Side-chain recognition between a nanobody and a Streptomyces integrase

The surface covered by the binder was a stretch of helix and loop on an integrase from Streptomyces, possibly a single domain of the protein. It displayed a tryptophan, a proline and alanines among several arginines and acidic residues. The binder was a 119-residue nanobody, numbered here sequentially along its chain rather than by an antibody scheme. All complexes were modeled, and all binding outcomes were predicted from them rather than measured.

Target sequence: MVTVLNKAGHAKEFDFAQLAVAAPMQQSLAALFAAQSVRWTSHGTAESTWKKLHRFARFLSELENPPSDLDGLTAAMLKRWRTQHVGSSAGRNALQLVRALLWRDPRLADGPVAEELARRIPSSSPSKRSSHLASLR

Starting nanobody: QVQLQESGGGLVQSGGSLRLSCAASRNDVPFVDRGWYRQAPGNQRELVASIFEDGSLKYVDSVKGRFTISRDIAENTVYLQMNSLNPEDTAVYYCKGRAIIGRNLEIYWGKGTQVTVSS

Modelled complex:
Amino acid sequence: MVTVLNKAGHAKEFDFAQLAVAAPMQQSLAALFAAQSVRWTSHGTAESTWKKLHRFARFLSELENPPSDLDGLTAAMLKRWRTQHVGSSAGRNALQLVRALLWRDPRLADGPVAEELARRIPSSSPSKRSSHLASLR
Amino acid sequence: QVQLQESGGGLVQSGGSLRLSCAASRNDVPFVDRGWYRQAPGNQRELVASIFEDGSLKYVDSVKGRFTISRDIAENTVYLQMNSLNPEDTAVYYCKGRAIIGRNLEIYWGKGTQVTVSS
Repeated sequence: MVTVLNKAGHAKEFDFAQLAVAAPMQQSLAALFAAQSVRWTSHGTAESTWKKLHRFARFLSELENPPSDLDGLTAAMLKRWRTQHVGSSAGRNALQLVRALLWRDPRLADGPVAEELARRIPSSSPSKRSSHLASLR
Repeated sequence: QVQLQESGGGLVQSGGSLRLSCAASRNDVPFVDRGWYRQAPGNQRELVASIFEDGSLKYVDSVKGRFTISRDIAENTVYLQMNSLNPEDTAVYYCKGRAIIGRNLEIYWGKGTQVTVSS
């Protein structure tokens, strides 16, 4: 159970035991969520992040070998997660909200998993297309 | 743009000490972590030590007890104190930082500083 306070001091609780992942993973995600929650001024951000964590947990639970904790999370798993979500606006938001937690964990700070977490997520903004040719060369 | 600059490398005899420094070109960069990596000829670049925003530390086993990573938050500078050096520590040492800029995680590398340990 993680309690989040908004700017007015109102509490909202989030039960990480509801996530469809192993207990160590529930605890690690709860710790990341709680640590970030001190930066949030409204329950809206907490609720959106919580919904996306539910989606991420379900994704992990459907893998052939679900990781028991964050040290078992691989770049291949994250690339598959990306492929399933990058095609829609709601999916790209899920990618962003989940990685904003994950990239702060030291277990995910190095190697191919860290590179995948840092990989840009496409946006709907048309003004970014001028760098397209540089990335193809 | 953010640049990382290493200093303090050089030639030292086995058993000696060196202190590496890594300064960021601006002191307002919101780093999530900073670290030191090394690459000997013919090898892949490897993590040596890192310091995370919450103060937690990581070391590769081969340097534990000999190397200490630290930081000066006000000067946005990271240090690597290297004691009891041996020839196996000979490598180019690179400073790395990861910072959240907007919705992206930006990764910065220094150009490297040579450390050579003679027997």

The site included the target's helical Gln96, Arg99, Trp103, Arg104 and Ala118, and its loop residues Pro106, Ala109, Asp110 and Arg120. Each variant carried one change to the nanobody and was compared with the incumbent, the best design up to that point.

1. F52Y added a hydroxyl to Phe52 in CDR2, which rested against the target's Pro106 and Ala109. Computed binding was essentially unchanged, and the starting design remained the incumbent. Tyrosine kept both contacts, although the binder's Lys58 lost its hydrogen bond to the backbone of target Pro106. The shared aromatic ring was probably what mattered.

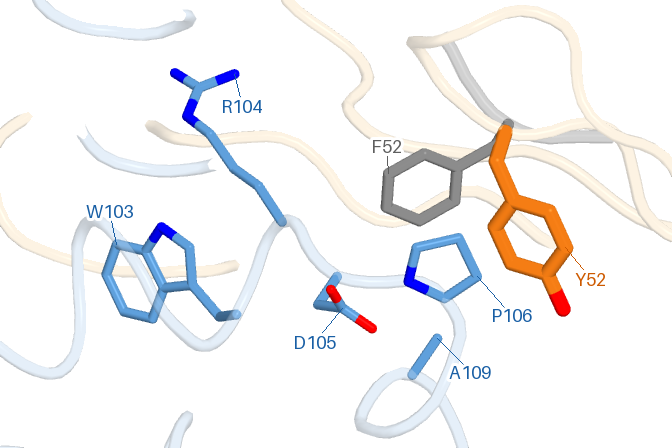
F52Y near target Pro106 and Ala109, with the old side chain gray, the new one orange and target residues blue. Dashes in these pictures mark polar contacts in a single prediction; the description keeps to bonds found in a majority of the models.

2. K96F replaced a CDR3 lysine that only grazed the target's Ala109 and Asp110. The change was expected to reduce affinity sharply, and no reliable bound arrangement emerged. Such light contact hardly explained the loss, but a rigid, uncharged ring may have fitted poorly beside the aspartate.

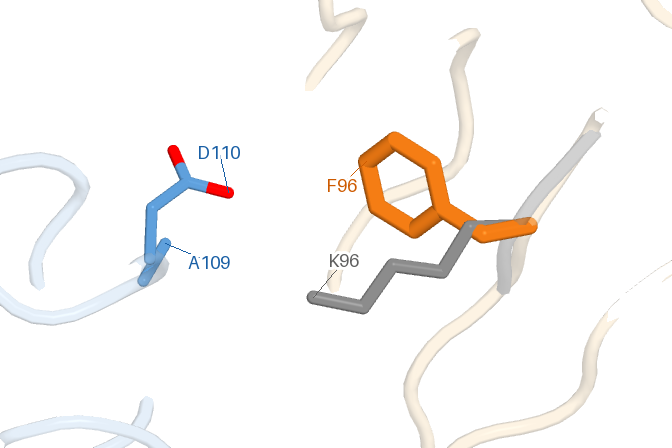
K96F overlaid on the incumbent's pose, with target Ala109 and Asp110.

3. N104Y put an aromatic ring in place of CDR3 Asn104, which lay against the target's Arg120. Predicted affinity held level, so asparagine stayed. Tyrosine also leaned on that arginine, and the binder's Ile100 picked up contact with target Arg104, but the extra packing brought no evident benefit.

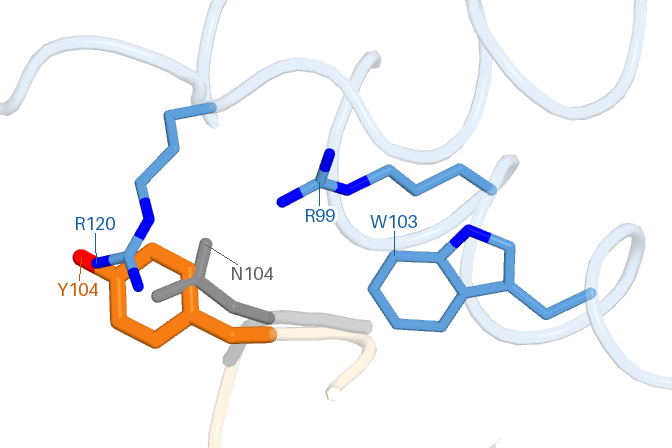
N104Y with target Arg99, Trp103 and Arg120.

4. R103P altered CDR3 Arg103, which packed against the target's Gln96 and used its backbone to hydrogen-bond with target Gln96 and Arg99. The change was computed to be neutral and was not retained. Proline gave up the packing but preserved the hydrogen bonds, suggesting that this position worked mainly through its backbone.

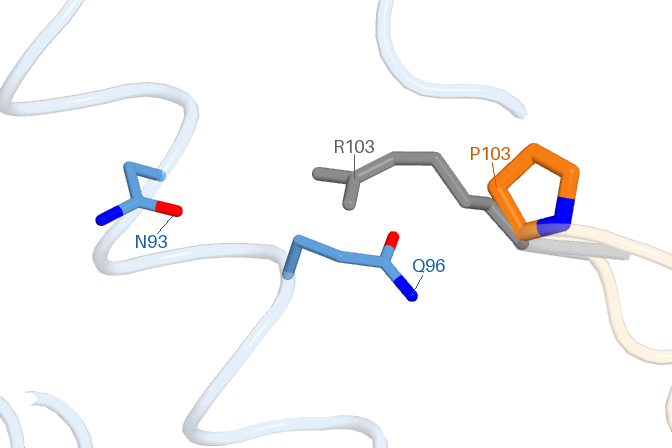
R103P with target Asn93 and Gln96.

5. L105S exchanged CDR3 Leu105, nestled against the target's Trp103 and Ala118, for a small polar residue. Computed binding fell steeply. The variant could not be placed on the target with confidence, plausibly because serine offered little nonpolar surface and brought a hydroxyl into a hydrophobic site.

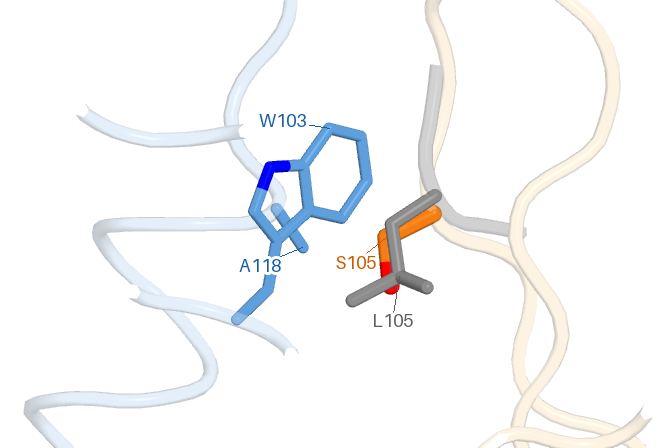
L105S with target Trp103 and Ala118.

6. F52E introduced a negative charge where the binder's phenylalanine met target Pro106 and Ala109. This was computed to be strongly unfavorable, with no dependable model of the complex. A carboxylate is costly to strip of water, and those nonpolar side chains would probably have offered little in return.

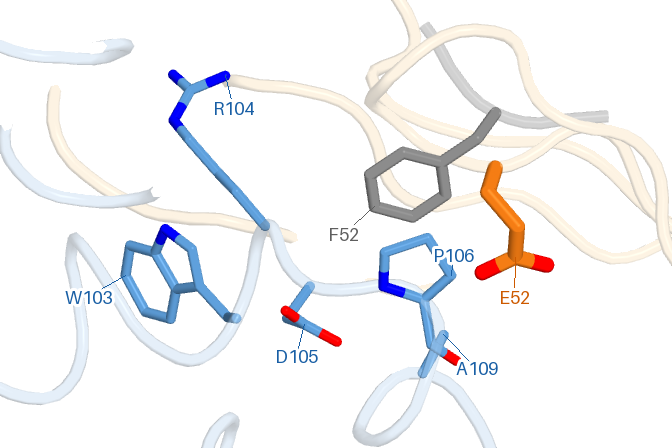
F52E overlaid on the incumbent's pose, with target Arg104, Pro106 and Ala109.

7. F52V substituted a short, branched hydrocarbon for the same ring over target Pro106 and Ala109. Computed binding went down. Valine made no persistent contact with the target, and the binder's Lys58 again lost its backbone hydrogen bond. Hydrophobicity alone seemed insufficient without the reach of a ring.

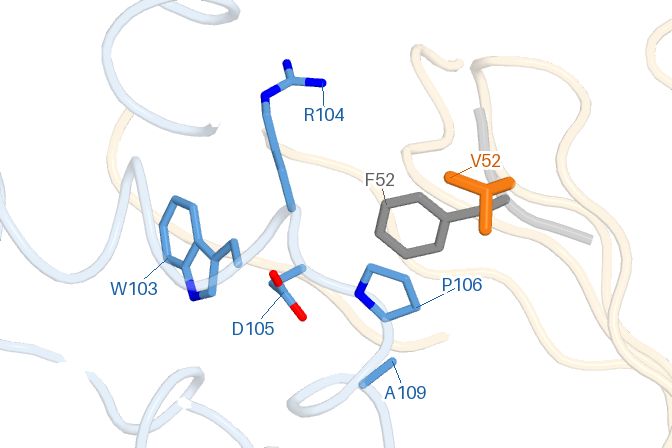
F52V with target Pro106 and Ala109.

8. R98G removed the side chain of CDR3 Arg98, which hydrogen-bonded to the backbone of the target's Trp103 and touched target Ala109. A large drop in affinity was predicted, and the binding mode became uncertain. Glycine could replace neither interaction and may also have loosened the loop.

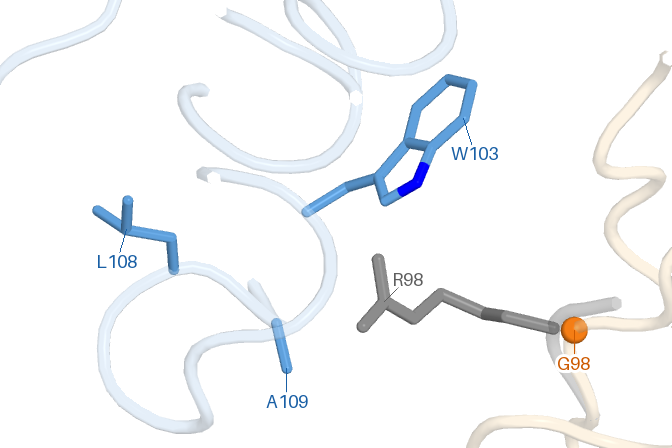
R98G overlaid on the incumbent's pose, with target Trp103, Leu108 and Ala109.

9. I100V trimmed one carbon from CDR3 Ile100, which sat against the target's Trp103. The change was expected to enhance affinity, and this variant became the incumbent. Valine touched the same tryptophan, so the contacts did not explain the gain; the smaller side chain may have fitted more comfortably.

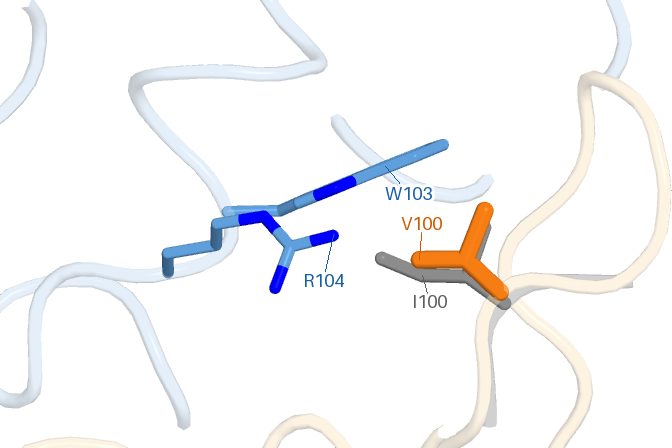
I100V with target Trp103 and Arg104.

10. L105W, made on the Val100 design, enlarged the binder leucine that adjoined target Trp103 and Ala118. It was computed to be highly unfavorable, and no convincing complex formed. Although hydrophobic, the indole was probably too bulky for the space against the target's helices.

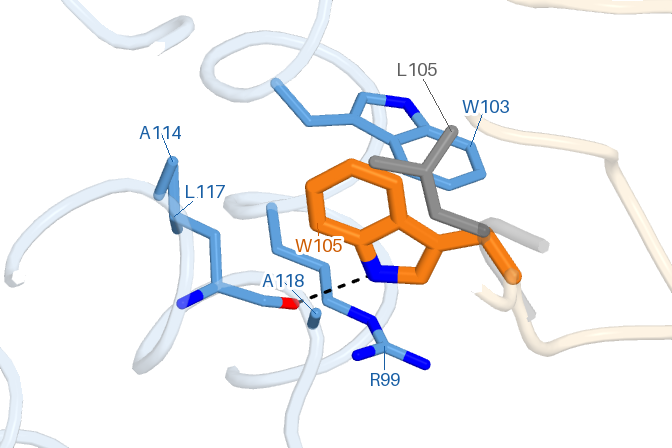
L105W with target Arg99, Trp103, Leu117 and Ala118.

11. F52I placed a larger aliphatic residue at the binder's contact with target Pro106 and Ala109. Affinity was expected to decline. Isoleucine reached only the proline; elsewhere, binder Lys96 gained a salt bridge to target Asp110, while binder Lys58 lost its backbone hydrogen bond. Since tyrosine had shed that bond without penalty, the missing flat aromatic face was the likelier cause.

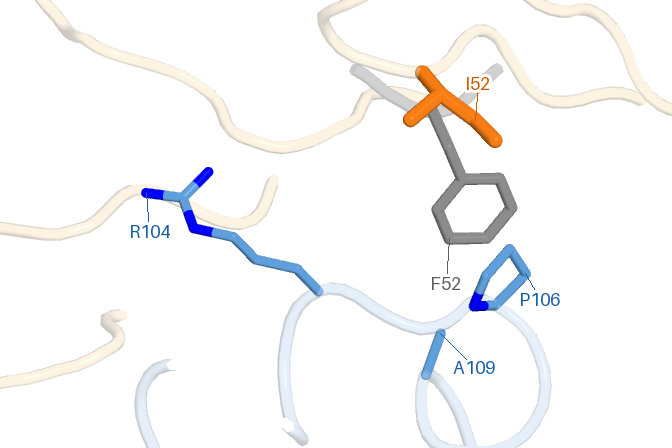
F52I with target Arg104, Pro106 and Ala109.

12. N104W replaced the binder's Asn104, which in this incumbent hydrogen-bonded to target Arg99 as well as touching target Arg120. Computed binding went down. Tryptophan kept the packing but not the hydrogen bond. Tyrosine had been tolerated on the earlier background, so either the greater bulk or the loss of this newer bond could have been responsible.

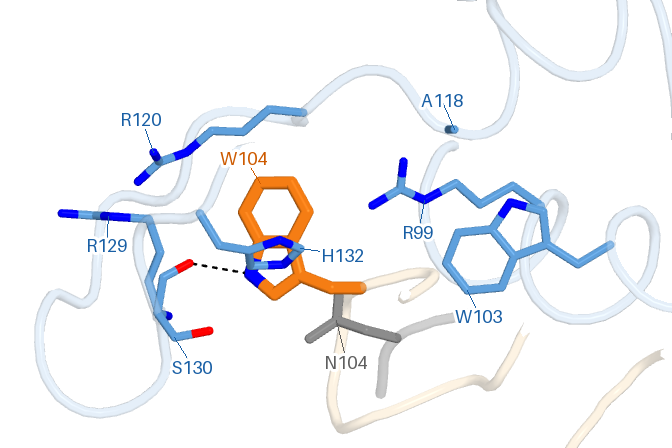
N104W with target Arg99, Trp103 and Arg120.

13. R98I offered a branched hydrocarbon in place of the binder arginine that engaged the backbone of target Trp103 and the side of target Ala109. Predicted affinity dropped sharply, and the model settled on no trustworthy orientation. Like glycine, isoleucine lacked a side-chain hydrogen-bond donor, which pointed to a need for arginine's long, polar reach.

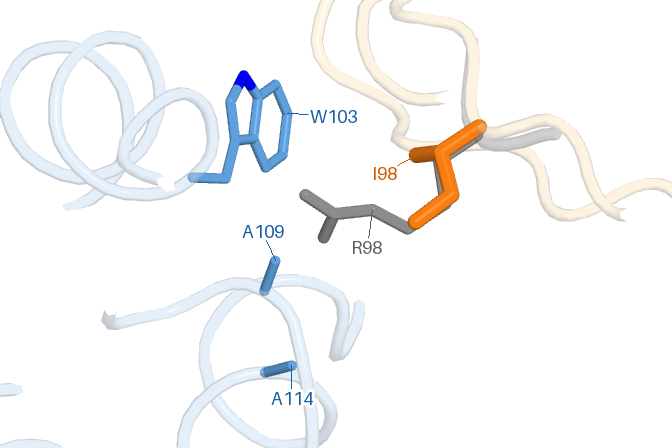
R98I overlaid on the incumbent's pose, with target Trp103, Ala109 and Ala114.

14. D54G removed a CDR2 aspartate that had no lasting contact with the target. Computed binding went up, and the variant took over as the incumbent. Glycine made no steady contact either, but the interface shifted. Binder Glu53 now packed against target Arg104, and binder Lys96 gained a hydrogen bond to the backbone of target Ala109 and a salt bridge to target Asp110. Meanwhile, the binder's Lys58 and Asn104 lost their hydrogen bonds to target Pro106 and Arg99, respectively, and its Val100 left target Trp103. The effect was presumably indirect, with glycine's flexibility or the loss of charge letting the loop settle differently.

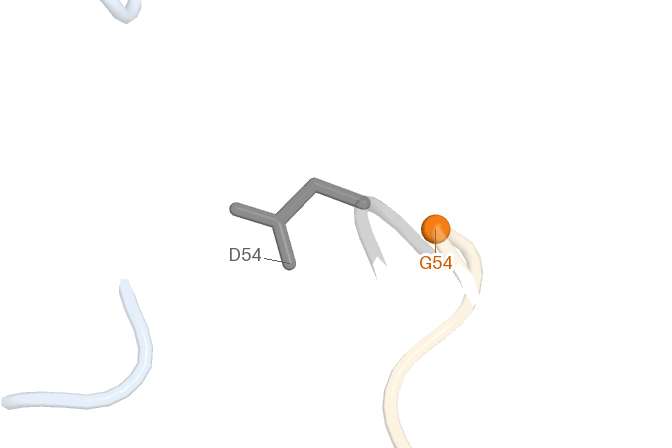
D54G, with no target residue close enough to be drawn.

15. L105D, made on the Gly54/Val100 design, put a charge at the binder leucine now in contact with target Arg99, Trp103 and Ala118. The change was expected to reduce affinity greatly, and no credible bound structure resulted. Despite the nearby arginine, burying a carboxylate against tryptophan and alanine probably cost too much.

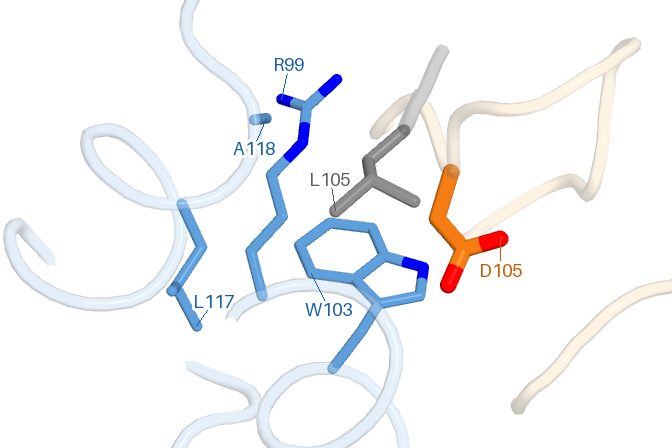
L105D overlaid on the incumbent's pose, with target Arg99, Trp103 and Ala118.

16. L105A shortened the same binder leucine, set among target Arg99, Trp103 and Ala118, to a methyl group. This was computed to be unfavorable, though less severely than the other changes here. Alanine still touched the arginine and tryptophan but missed target Ala118, and binder Arg103 lost its backbone hydrogen bond to target Gln96. The site seemed to need a nonpolar residue, and alanine apparently underfilled it.

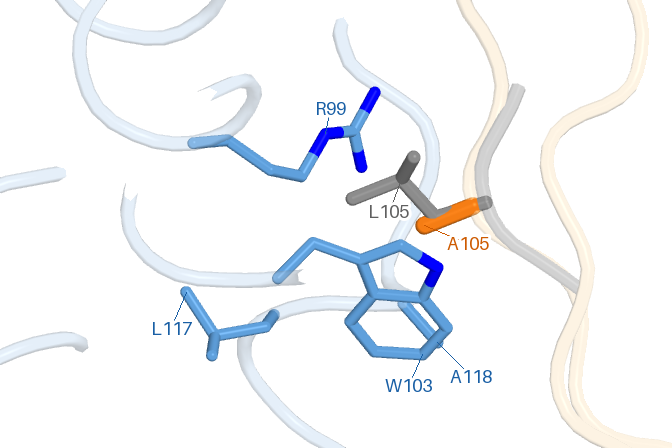
L105A with target Arg99, Trp103 and Ala118.

The best design overall combined D54G/I100V. It had a confidently modeled interface and was predicted to bind far better than the starting nanobody.

Final nanobody: QVQLQESGGGLVQSGGSLRLSCAASRNDVPFVDRGWYRQAPGNQRELVASIFEGGSLKYVDSVKGRFTISRDIAENTVYLQMNSLNPEDTAVYYCKGRAVIGRNLEIYWGKGTQVTVSS

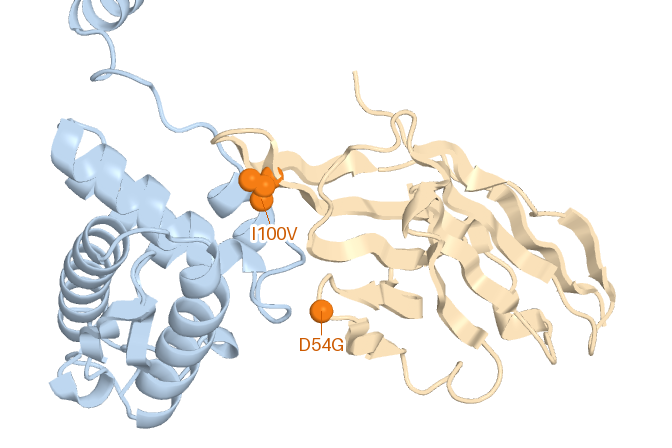
The whole final complex, with the target pale blue, the binder pale orange and the side chains that differ from the start as orange spheres.

The predictions favored a binder built around the target's Trp103. They called for a medium-sized hydrophobic residue, leucine, at binder position 105, and for arginine at 98 to reach the tryptophan's backbone. Binder Val32 and Ile107 also packed around that tryptophan, though neither was varied. Over target Pro106, binder position 52 did best with phenylalanine or tyrosine.

Polar contacts surrounded this core. Binder Lys96 and Tyr37 engaged target Asp110, while binder Glu53 and Glu106 paired with target Arg104 and Arg120, respectively; of these, only the lysine was tested. Binder position 103 appeared to serve through its backbone, and position 104 tolerated tyrosine. Valine was preferred to isoleucine at 100 and glycine to aspartate at 54, although neither steadily touched the target in the final model.

The predictions argued against small, polar, charged or oversized residues at binder position 105, aliphatic or acidic ones at 52, glycine or isoleucine at 98, phenylalanine at 96 and tryptophan at 104.